Mutations in a minibinder against a putative pterin-4-alpha-carbinolamine dehydratase

The starting design is an 83-residue minibinder that lays its beta strands and first helix against a helix of the target, a putative pterin-4-alpha-carbinolamine dehydratase from Pseudomonadota. All structures here are modeled, and every binding outcome is a prediction drawn from them, not a measurement.

Target: MISKLTASERQAALAALPLWAEIPDRDAIHRSLRFKDFNAAFAFMTRVALMAEKMDHHPEWSNVYNRVDITLSTHDAGGLSERDLALAQFIDAAAPE

Starting design: GIVVKSLEVEKDGDSYTLRTKIKSDDDEKISKKELESIANTAMKEGSIVLPGSVATATIKLSPDGLEAEMTITFIPLSALKNQ

Computed backbone of the complex, before any changes:
């Protein structure tokens, strides 16, 4: 069973994820990424998709040309959980600069 | 341009299959050469997450050239060795 982050855990997590923004009125975080071209965006999505399957935790995301928009939240927890933190950290590492 | 219509991963044992549907949203036909480049890049990127695996790809382009499906399977080398 996965639990929603406590208030203090949530505050610490968000401070550690400065490239992610809170979504108004939802316990979720969002990041928009832009790449050189579609090939670079898809290469990134490939890395994330495979890791997400390994973690059994998947993002809400979309792609248009060189842009990828990603939202993270844990449905079964009713908000942000440790799974979202781990995936966000992986995404940050996979998307240099 | 090209957009991802859907992207799904299926795990079967230690093997992973990435299934991607791609479309053109401006009625320009999708280049087979471009799809091959995209698939090759995706296979290289996947090996970073799945070290010790080999990848194979299948590309299917629609008759009107406006949609494509790519299936990339990552198979761990340990699953290919019979001892």
């Amino acid at each position: 069973m996965i639990s929603k982050l406590t208030a203090s855990e949530r505050q610490a997590a968000l401070a550690a994820l400065p490239l992610w923004a809170e979504i108004p009125d939802r316990d979720a975080i969002h990041r928009s990424l832009r790449f050189k071209d579609f090939n670079a965006a898809f290469a990134f999505m490939t890395r994330v998709a495979l890791m997400a399957e390994k973690m059994d935790h998947h993002p809400e995301w979309s792609n248009v040309y060189n842009r990828v928009d990603i939202t993270l939240s844990t449905h079964d927890a009713g908000g942000l959980s440790e799974r979202d933190l781990a995936l966000a950290q992986f995404i940050d590492a996979a998307a240099p600069e | 341009g090209i957009v991802v219509k859907s992207l799904e991963v299926e795990k079967d044992g230690d093997s992973y299959t990435l299934r991607t549907k791609i479309k053109s949203d401006d009625d320009e036909k999708i280049s087979k050469k471009e799809l091959e480049s995209i698939a090759n890049t995706a296979m290289k990127e996947g090996s970073i997450v799945l070290p010790g695996s080999v990848a194979t790809a299948t590309i299917k382009l629609s008759p009107d050239g406006l949609e494509a499906e790519m299936t990339i399977t990552f198979i761990p080398l340990s699953a290919l060795k019979n001892q």

The target helix presents Phe38, Phe42, Thr46 and Leu50 to the binder, bordered by polar residues such as Asn39, Arg47, Glu53 and Lys54. The binder's first strand also runs alongside target Asn63, Val64 and Tyr65. All mutations are in the binder, and each candidate is built on and compared with the baseline, the best design up to that point.

The first candidate is Tyr16→Gln/Leu50→Met. Binder Tyr16, in the second strand, lies against target Leu50, Glu53 and Lys54, while the binder's own Leu50, in a loop, meets target Leu50 and Lys54. Predicted binding is essentially unchanged, and the baseline stays. Gln16 gives up target Lys54 and Met50 only grazes the surface, suggesting that these contacts contribute little.

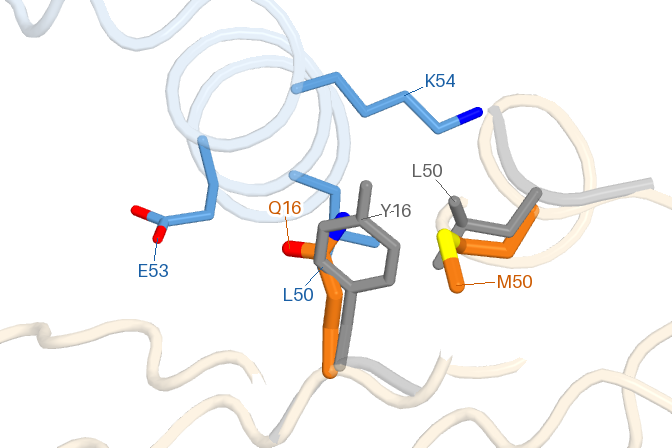
Tyr16→Gln/Leu50→Met beside target Leu50, Glu53 and Lys54, with old side chains gray, new ones orange and target residues blue. The close-ups each come from a single predicted structure, whose polar contacts are dashed; the text follows the consensus of the predictions, so the two can differ.

Ile22→Val/Ala42→Glu alters a second-strand residue that just reaches target Phe38 and a first-helix residue that sits against target Phe42 and Thr46. The result is a large predicted loss, and the pair is dropped. Val22 loses touch with the target, Glu42 keeps alanine's neighbors, and binder Val4 loses its hydrogen bond to target Asn63. A longer, charged side chain probably fits poorly against the phenylalanine, though either mutation may contribute.

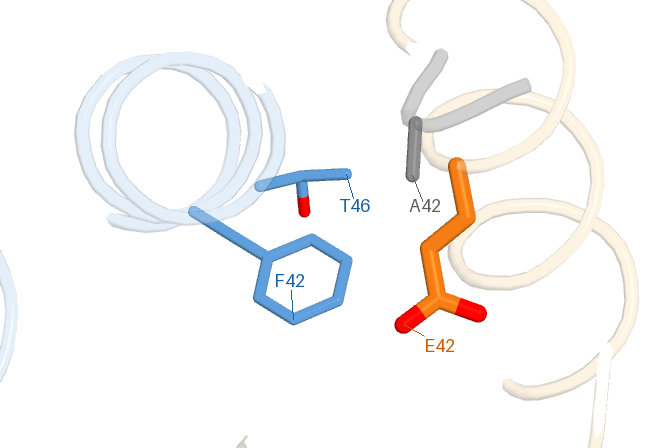
Ala42→Glu with target Phe42 and Thr46.

Ala42→Met/Leu50→Val changes the same alanine, along with the loop leucine that touches target Leu50 and Lys54. This candidate ranks far worse and is set aside. Met42 still meets target Phe42 and Thr46, while Val50 makes no lasting contact. Since both a charged and a hydrophobic replacement for Ala42 accompany large predicted losses, limited room is a likely explanation, although neither is tested alone.

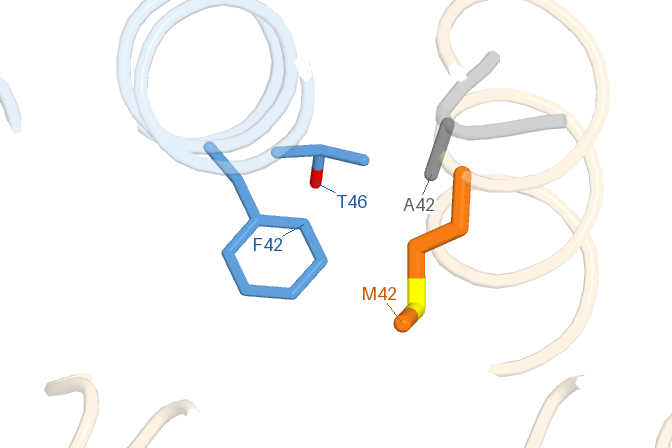
Ala42→Met with target Phe42 and Thr46.

Next comes Val49→Thr/Phe74→Met. Binder Val49, at the end of the first helix, contacts target Arg47, Leu50 and Met51 and forms a backbone hydrogen bond to Lys54. Binder Phe74, in the fourth strand, rests on target Leu50. The pair is predicted to weaken binding and is not kept. Both new residues touch only target Leu50. Threonine resembles valine in shape, but its hydroxyl may suit this largely nonpolar spot less well, and methionine lacks the broad face of a ring.

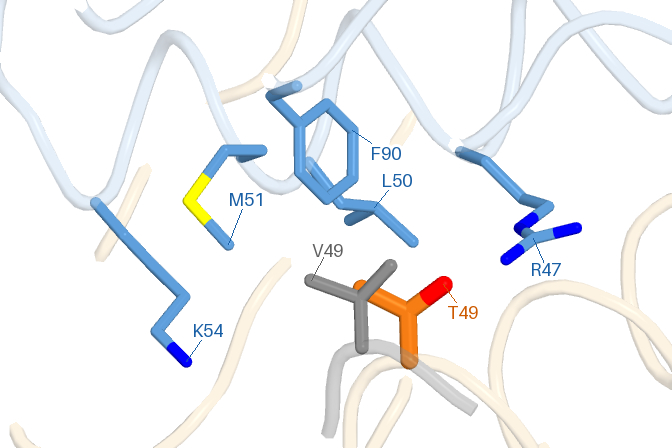
Val49→Thr with target Arg47, Leu50, Met51, Lys54 and Phe90.

In Tyr16→Leu/Ile38→Tyr, the tyrosine beside target Leu50, Glu53 and Lys54 changes together with a first-helix isoleucine that touches target Phe38, Asn39 and Phe42. The candidate ranks about level with the baseline, which stands. Binder Tyr38 keeps the isoleucine's partners, so there appears to be room for a ring. Leu16 makes only faint contact, again suggesting that Tyr16 is replaceable.

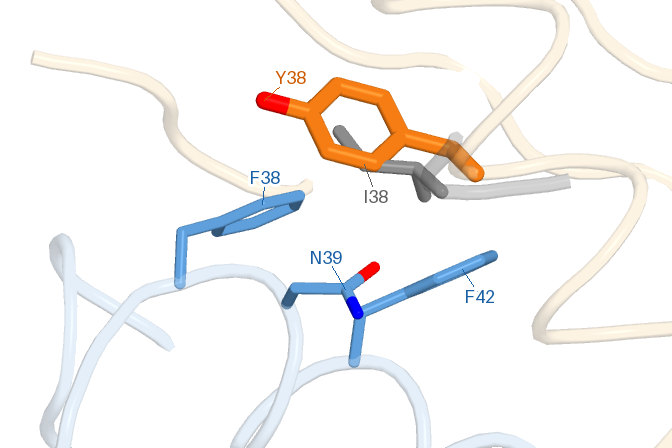
Ile38→Tyr with target Phe38, Asn39 and Phe42.

Ser37→Gly/Phe74→Leu replaces a first-helix serine at the fringe of target Asn39 and the phenylalanine on target Leu50. A predicted loss follows, so neither is retained. The new residues keep the same partners, but elsewhere binder Val4, Leu7 and Leu18 lose contact with target Phe42, Trp61 and Thr46, respectively. Glycine may loosen the helix, and the result also fits a preference for an aromatic ring at binder position 74.

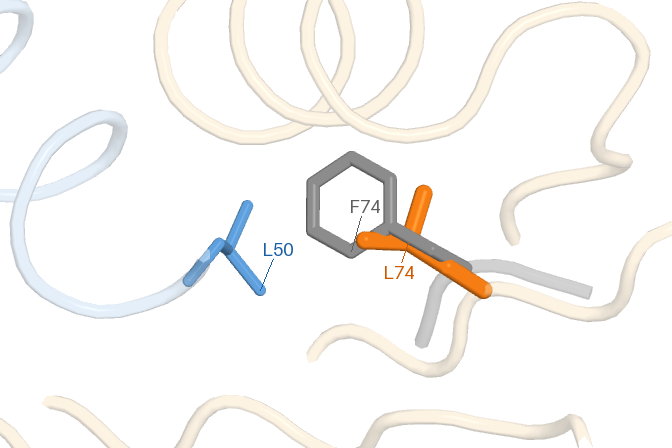
Phe74→Leu with target Leu50.

Val9→Trp/Ile38→His involves a first-strand valine nestled against target Ala49, Leu50 and Glu53, plus the isoleucine next to target Phe38, Asn39 and Phe42. Binding is predicted to weaken sharply, and the candidate is discarded. Both new residues keep those neighbors, and His38 adds a hydrogen bond to target Asn39, while binder Val4 slips off target Phe42. Tryptophan may be too bulky for the valine's place, or histidine too polar beside the phenylalanines.

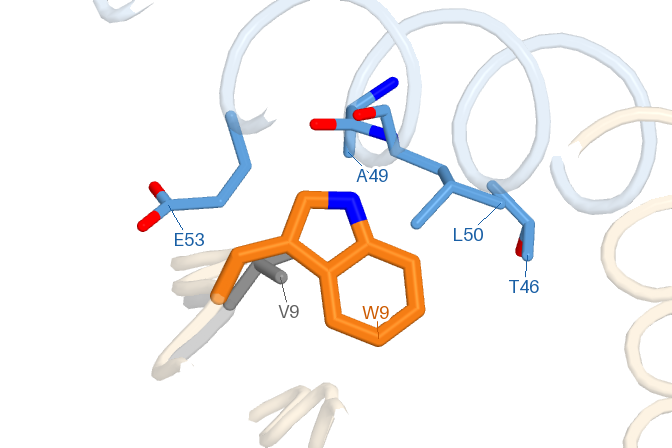
Val9→Trp with target Thr46, Ala49, Leu50 and Glu53.

Val3→Ala/Ile22→Leu changes a first-strand valine lying on target Val64 and Tyr65 and the isoleucine that just reaches target Phe38. The pair brings a predicted gain and becomes the baseline. Leu22 now sits firmly against target Phe38, and binder Val4 picks up target Met45. Ala3 makes only light contacts, and binder Asp25 loses its hydrogen bond to target Tyr65. Leucine branches farther from the backbone than isoleucine, which may help it reach the ring, but the two mutations share the credit.

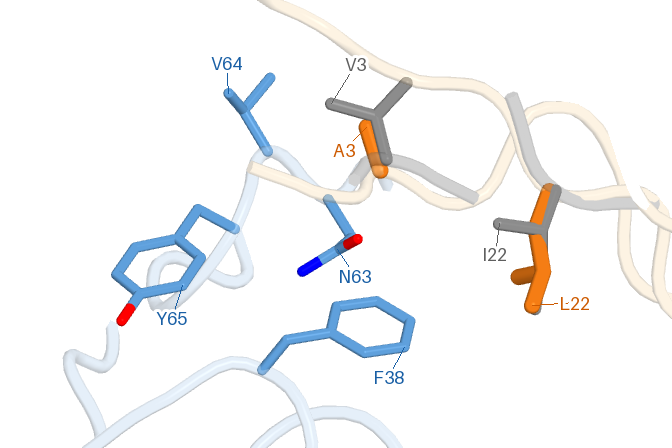
Val3→Ala/Ile22→Leu with target Phe38, Asn63, Val64 and Tyr65.

Val4→Thr/Ile48→Tyr follows. Binder Val4 touches target Phe38, Phe42, Met45 and Asn63, with a backbone hydrogen bond to the last, and Ile48 in the first helix leans on target Arg47. There is no clear predicted change, and the baseline holds. Thr4 trades the hydrophobic contacts for further hydrogen bonding with target Asn63, perhaps an even exchange. Tyr48 stays against target Arg47.

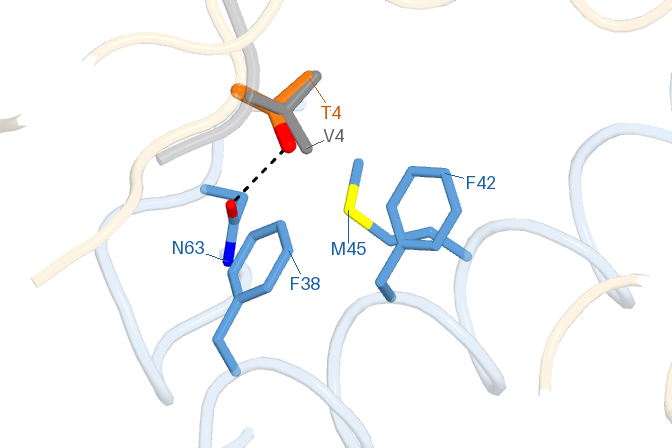
Val4→Thr with target Phe38, Phe42, Met45 and Asn63.

Ala3→Ser/Lys11→Glu alters two lightly engaged first-strand residues, the alanine near target Phe38 and Asn63 to Tyr65, and the lysine near target Glu53. The ranking hardly moves, so neither mutation is adopted. Ser3 hydrogen-bonds to the backbone of target Tyr65, while Glu11 brings a negative charge close to target Glu53. The effects may cancel, or both may be small at the edges of the interface.

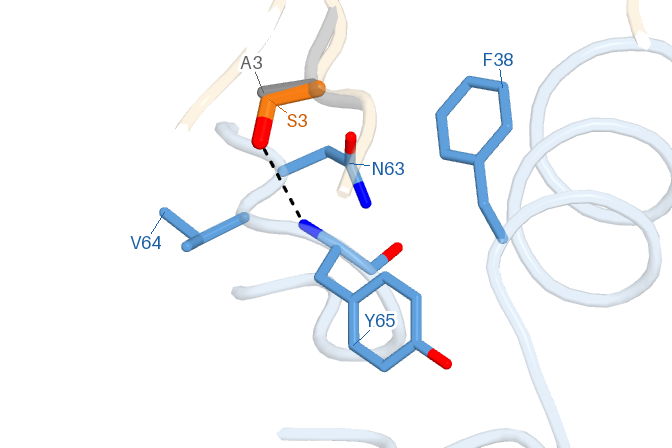
Ala3→Ser with target Phe38, Asn63, Val64 and Tyr65.

Val4→Thr/Leu7→Ile changes the valine between the target's phenylalanines and Asn63, along with a leucine on the same strand that touches target Met45 and Trp61. Predicted binding stays much the same, as does the baseline. Thr4 again turns to hydrogen bonding with target Asn63. Ile7 keeps the leucine's partners and adds target Ala49, so either branched hydrophobe seems to fit.

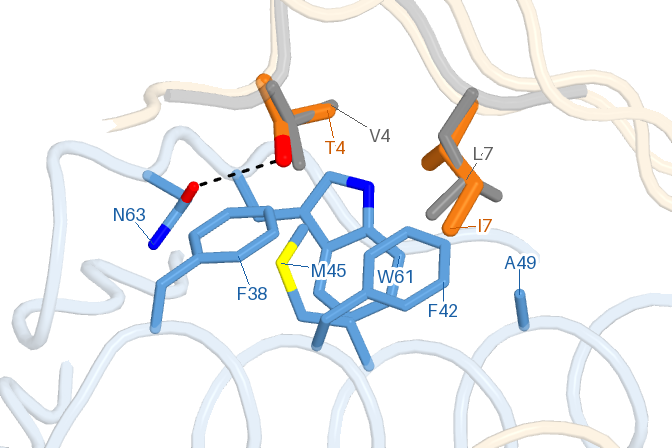
Val4→Thr/Leu7→Ile with target Phe38, Phe42, Met45, Ala49, Trp61 and Asn63.

Leu18→Glu/Leu50→Glu puts acids in place of a second-strand leucine on target Thr46 and the loop leucine on target Leu50. The candidate ranks neither better nor worse and is not carried forward. Glu18 hydrogen-bonds to target Thr46, and Glu50 forms a salt bridge with target Lys54. However, binder Val9 leaves target Leu50, and Val49 loses its backbone hydrogen bond to target Lys54. The new polar pairings may only repay these losses and the cost of shedding water.

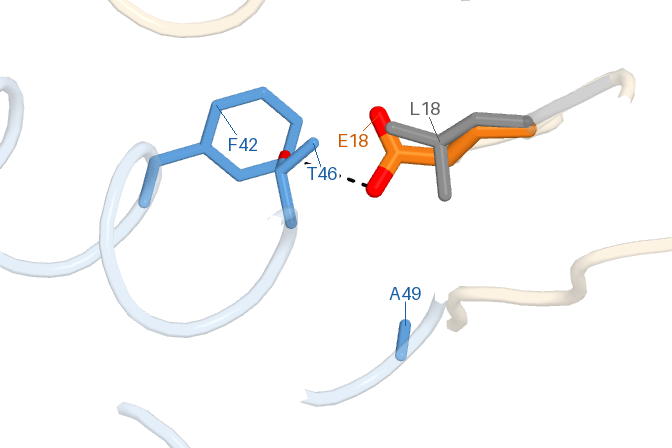
Leu18→Glu with target Phe42, Thr46 and Ala49.

Val9→Trp/Ile48→Tyr enlarges the valine against target Ala49, Leu50 and Glu53 and the isoleucine on target Arg47. It ranks much worse and is rejected. Trp9 hydrogen-bonds to target Glu53 and His58 but no longer rests on Ala49 or Leu50, while Tyr48 keeps target Arg47. Tyr48 was tolerated alongside Thr4, whereas both Trp9 candidates show large predicted losses. The likely cause is a ring too big for the space valine fills.

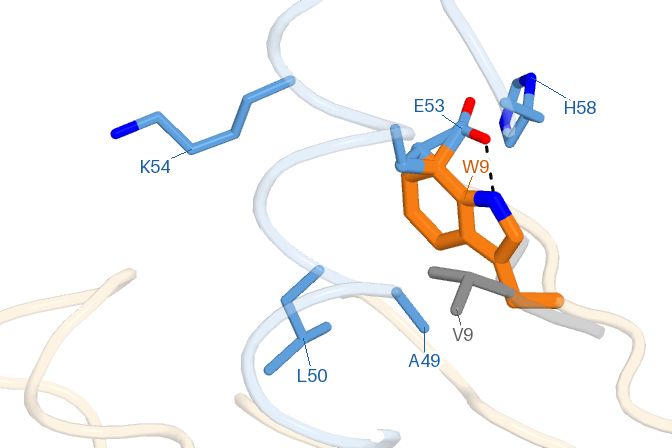
Val9→Trp with target Ala49, Leu50, Glu53, Lys54 and His58.

Gly65→Lys/Phe74→Trp combines a loop position that has no regular contact with the target and the phenylalanine on target Leu50. These mutations are predicted to strengthen binding, and both enter the baseline. Trp74 spans target Thr46 as well as Leu50, while Lys65 remains off the interface. Broader coverage of the target helix is a plausible reason, consistent with the predicted losses in the Met74 and Leu74 candidates, though an indirect effect of Lys65 cannot be excluded.

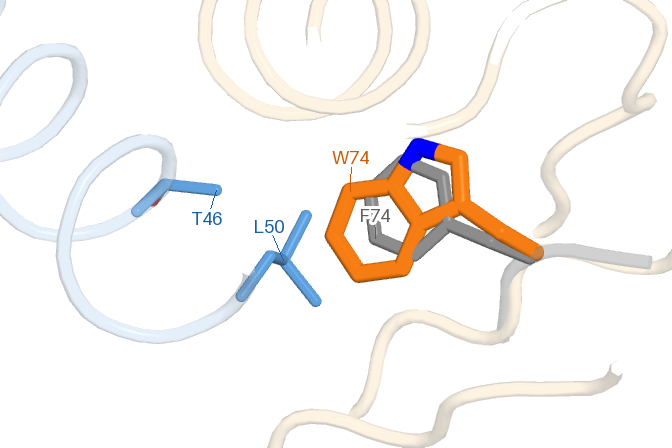
Phe74→Trp with target Thr46 and Leu50.

Thr41→Asn/Ala79→Ile changes a first-helix threonine that touches and hydrogen-bonds to target Asn39, and a second-helix alanine outside the interface. No appreciable gain or loss is predicted, leaving the baseline in place. Asn41 preserves the hydrogen bond with less close packing, and Ile79 stays clear of the target. Either polar side chain appears adequate opposite target Asn39.

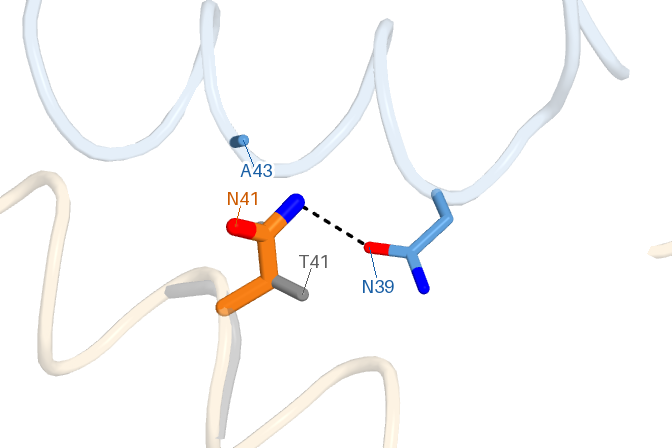
Thr41→Asn with target Asn39 and Ala43.

Val4→Thr/Thr41→Asn replaces the valine touching target Phe38, Phe42 and Asn63 and the threonine bonded to target Asn39. The prediction is effectively a tie, and the baseline is retained. Thr4 hydrogen-bonds with target Asn63 and Asn41 with target Asn39. Since Thr4 is neutral with each partner tried, polar and hydrophobic contacts seem roughly interchangeable there.

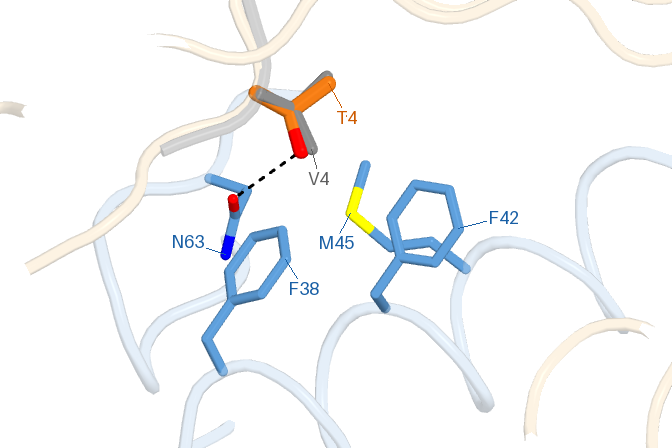
Val4→Thr with target Phe38, Phe42, Met45 and Asn63.

Leu22→Arg/Glu45→Asp alters the leucine on target Phe38 and a first-helix glutamate that touches target Ala43 and forms a salt bridge with Arg47. The predicted loss is large, and the mutations are not kept. Arg22 still meets target Phe38, and Asp45 touches target Ala43 and Arg47, but the salt bridge is gone, as is a hydrogen bond from binder Ser37 to target Asn39. Aspartate is probably too short to pair well, and arginine's charge may be costly in a hydrophobic spot. Their separate effects are unresolved.

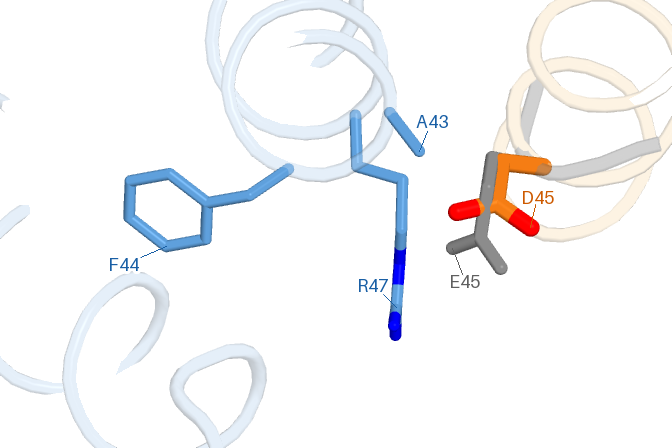
Glu45→Asp with target Ala43, Phe44 and Arg47.

The best design overall carries Val3→Ala/Ile22→Leu/Gly65→Lys/Phe74→Trp. It ranks better than the starting design, and its interface is modeled with confidence.

Final design: GIAVKSLEVEKDGDSYTLRTKLKSDDDEKISKKELESIANTAMKEGSIVLPGSVATATIKLSPDKLEAEMTITWIPLSALKNQ

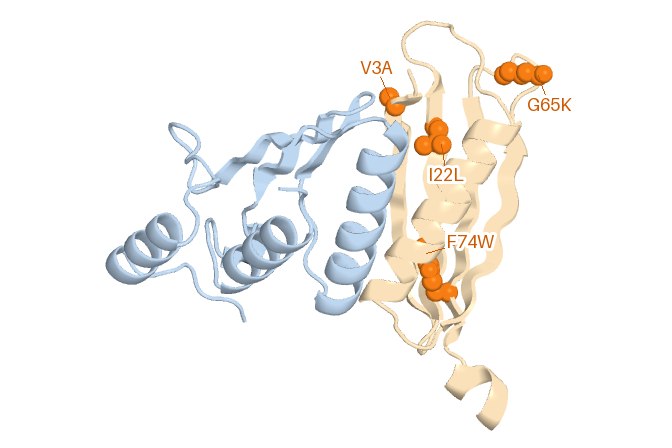
The final complex, with the target pale blue, the binder pale orange and side chains that differ from the start as orange spheres.

The predictions favor a binder that covers the target's Phe38, Phe42, Thr46 and Leu50 with hydrophobic side chains of suitable size, although every preference is inferred from paired mutations. On the binder, that means leucine at position 22 against target Phe38, a large aromatic at 74 across target Thr46 and Leu50, alanine at 42, valine at 9 and 49, and isoleucine or tyrosine at 38. Around this core, the favored design keeps Glu45 paired with target Arg47, a hydrogen-bonding side chain at 41 for target Asn39, and valine or threonine at 4 beside target Asn63. Binder positions 3, 11, 16 and 48 appear more forgiving.

The changes to avoid, by the same predictions, are bulk at binder positions 9 and 42, loss of the ring at 74, and probably a charge at 22 or a shorter acid at 45. Extra hydrogen bonds do not by themselves bring a predicted gain on this surface, where hydrophobic fit seems to count for more.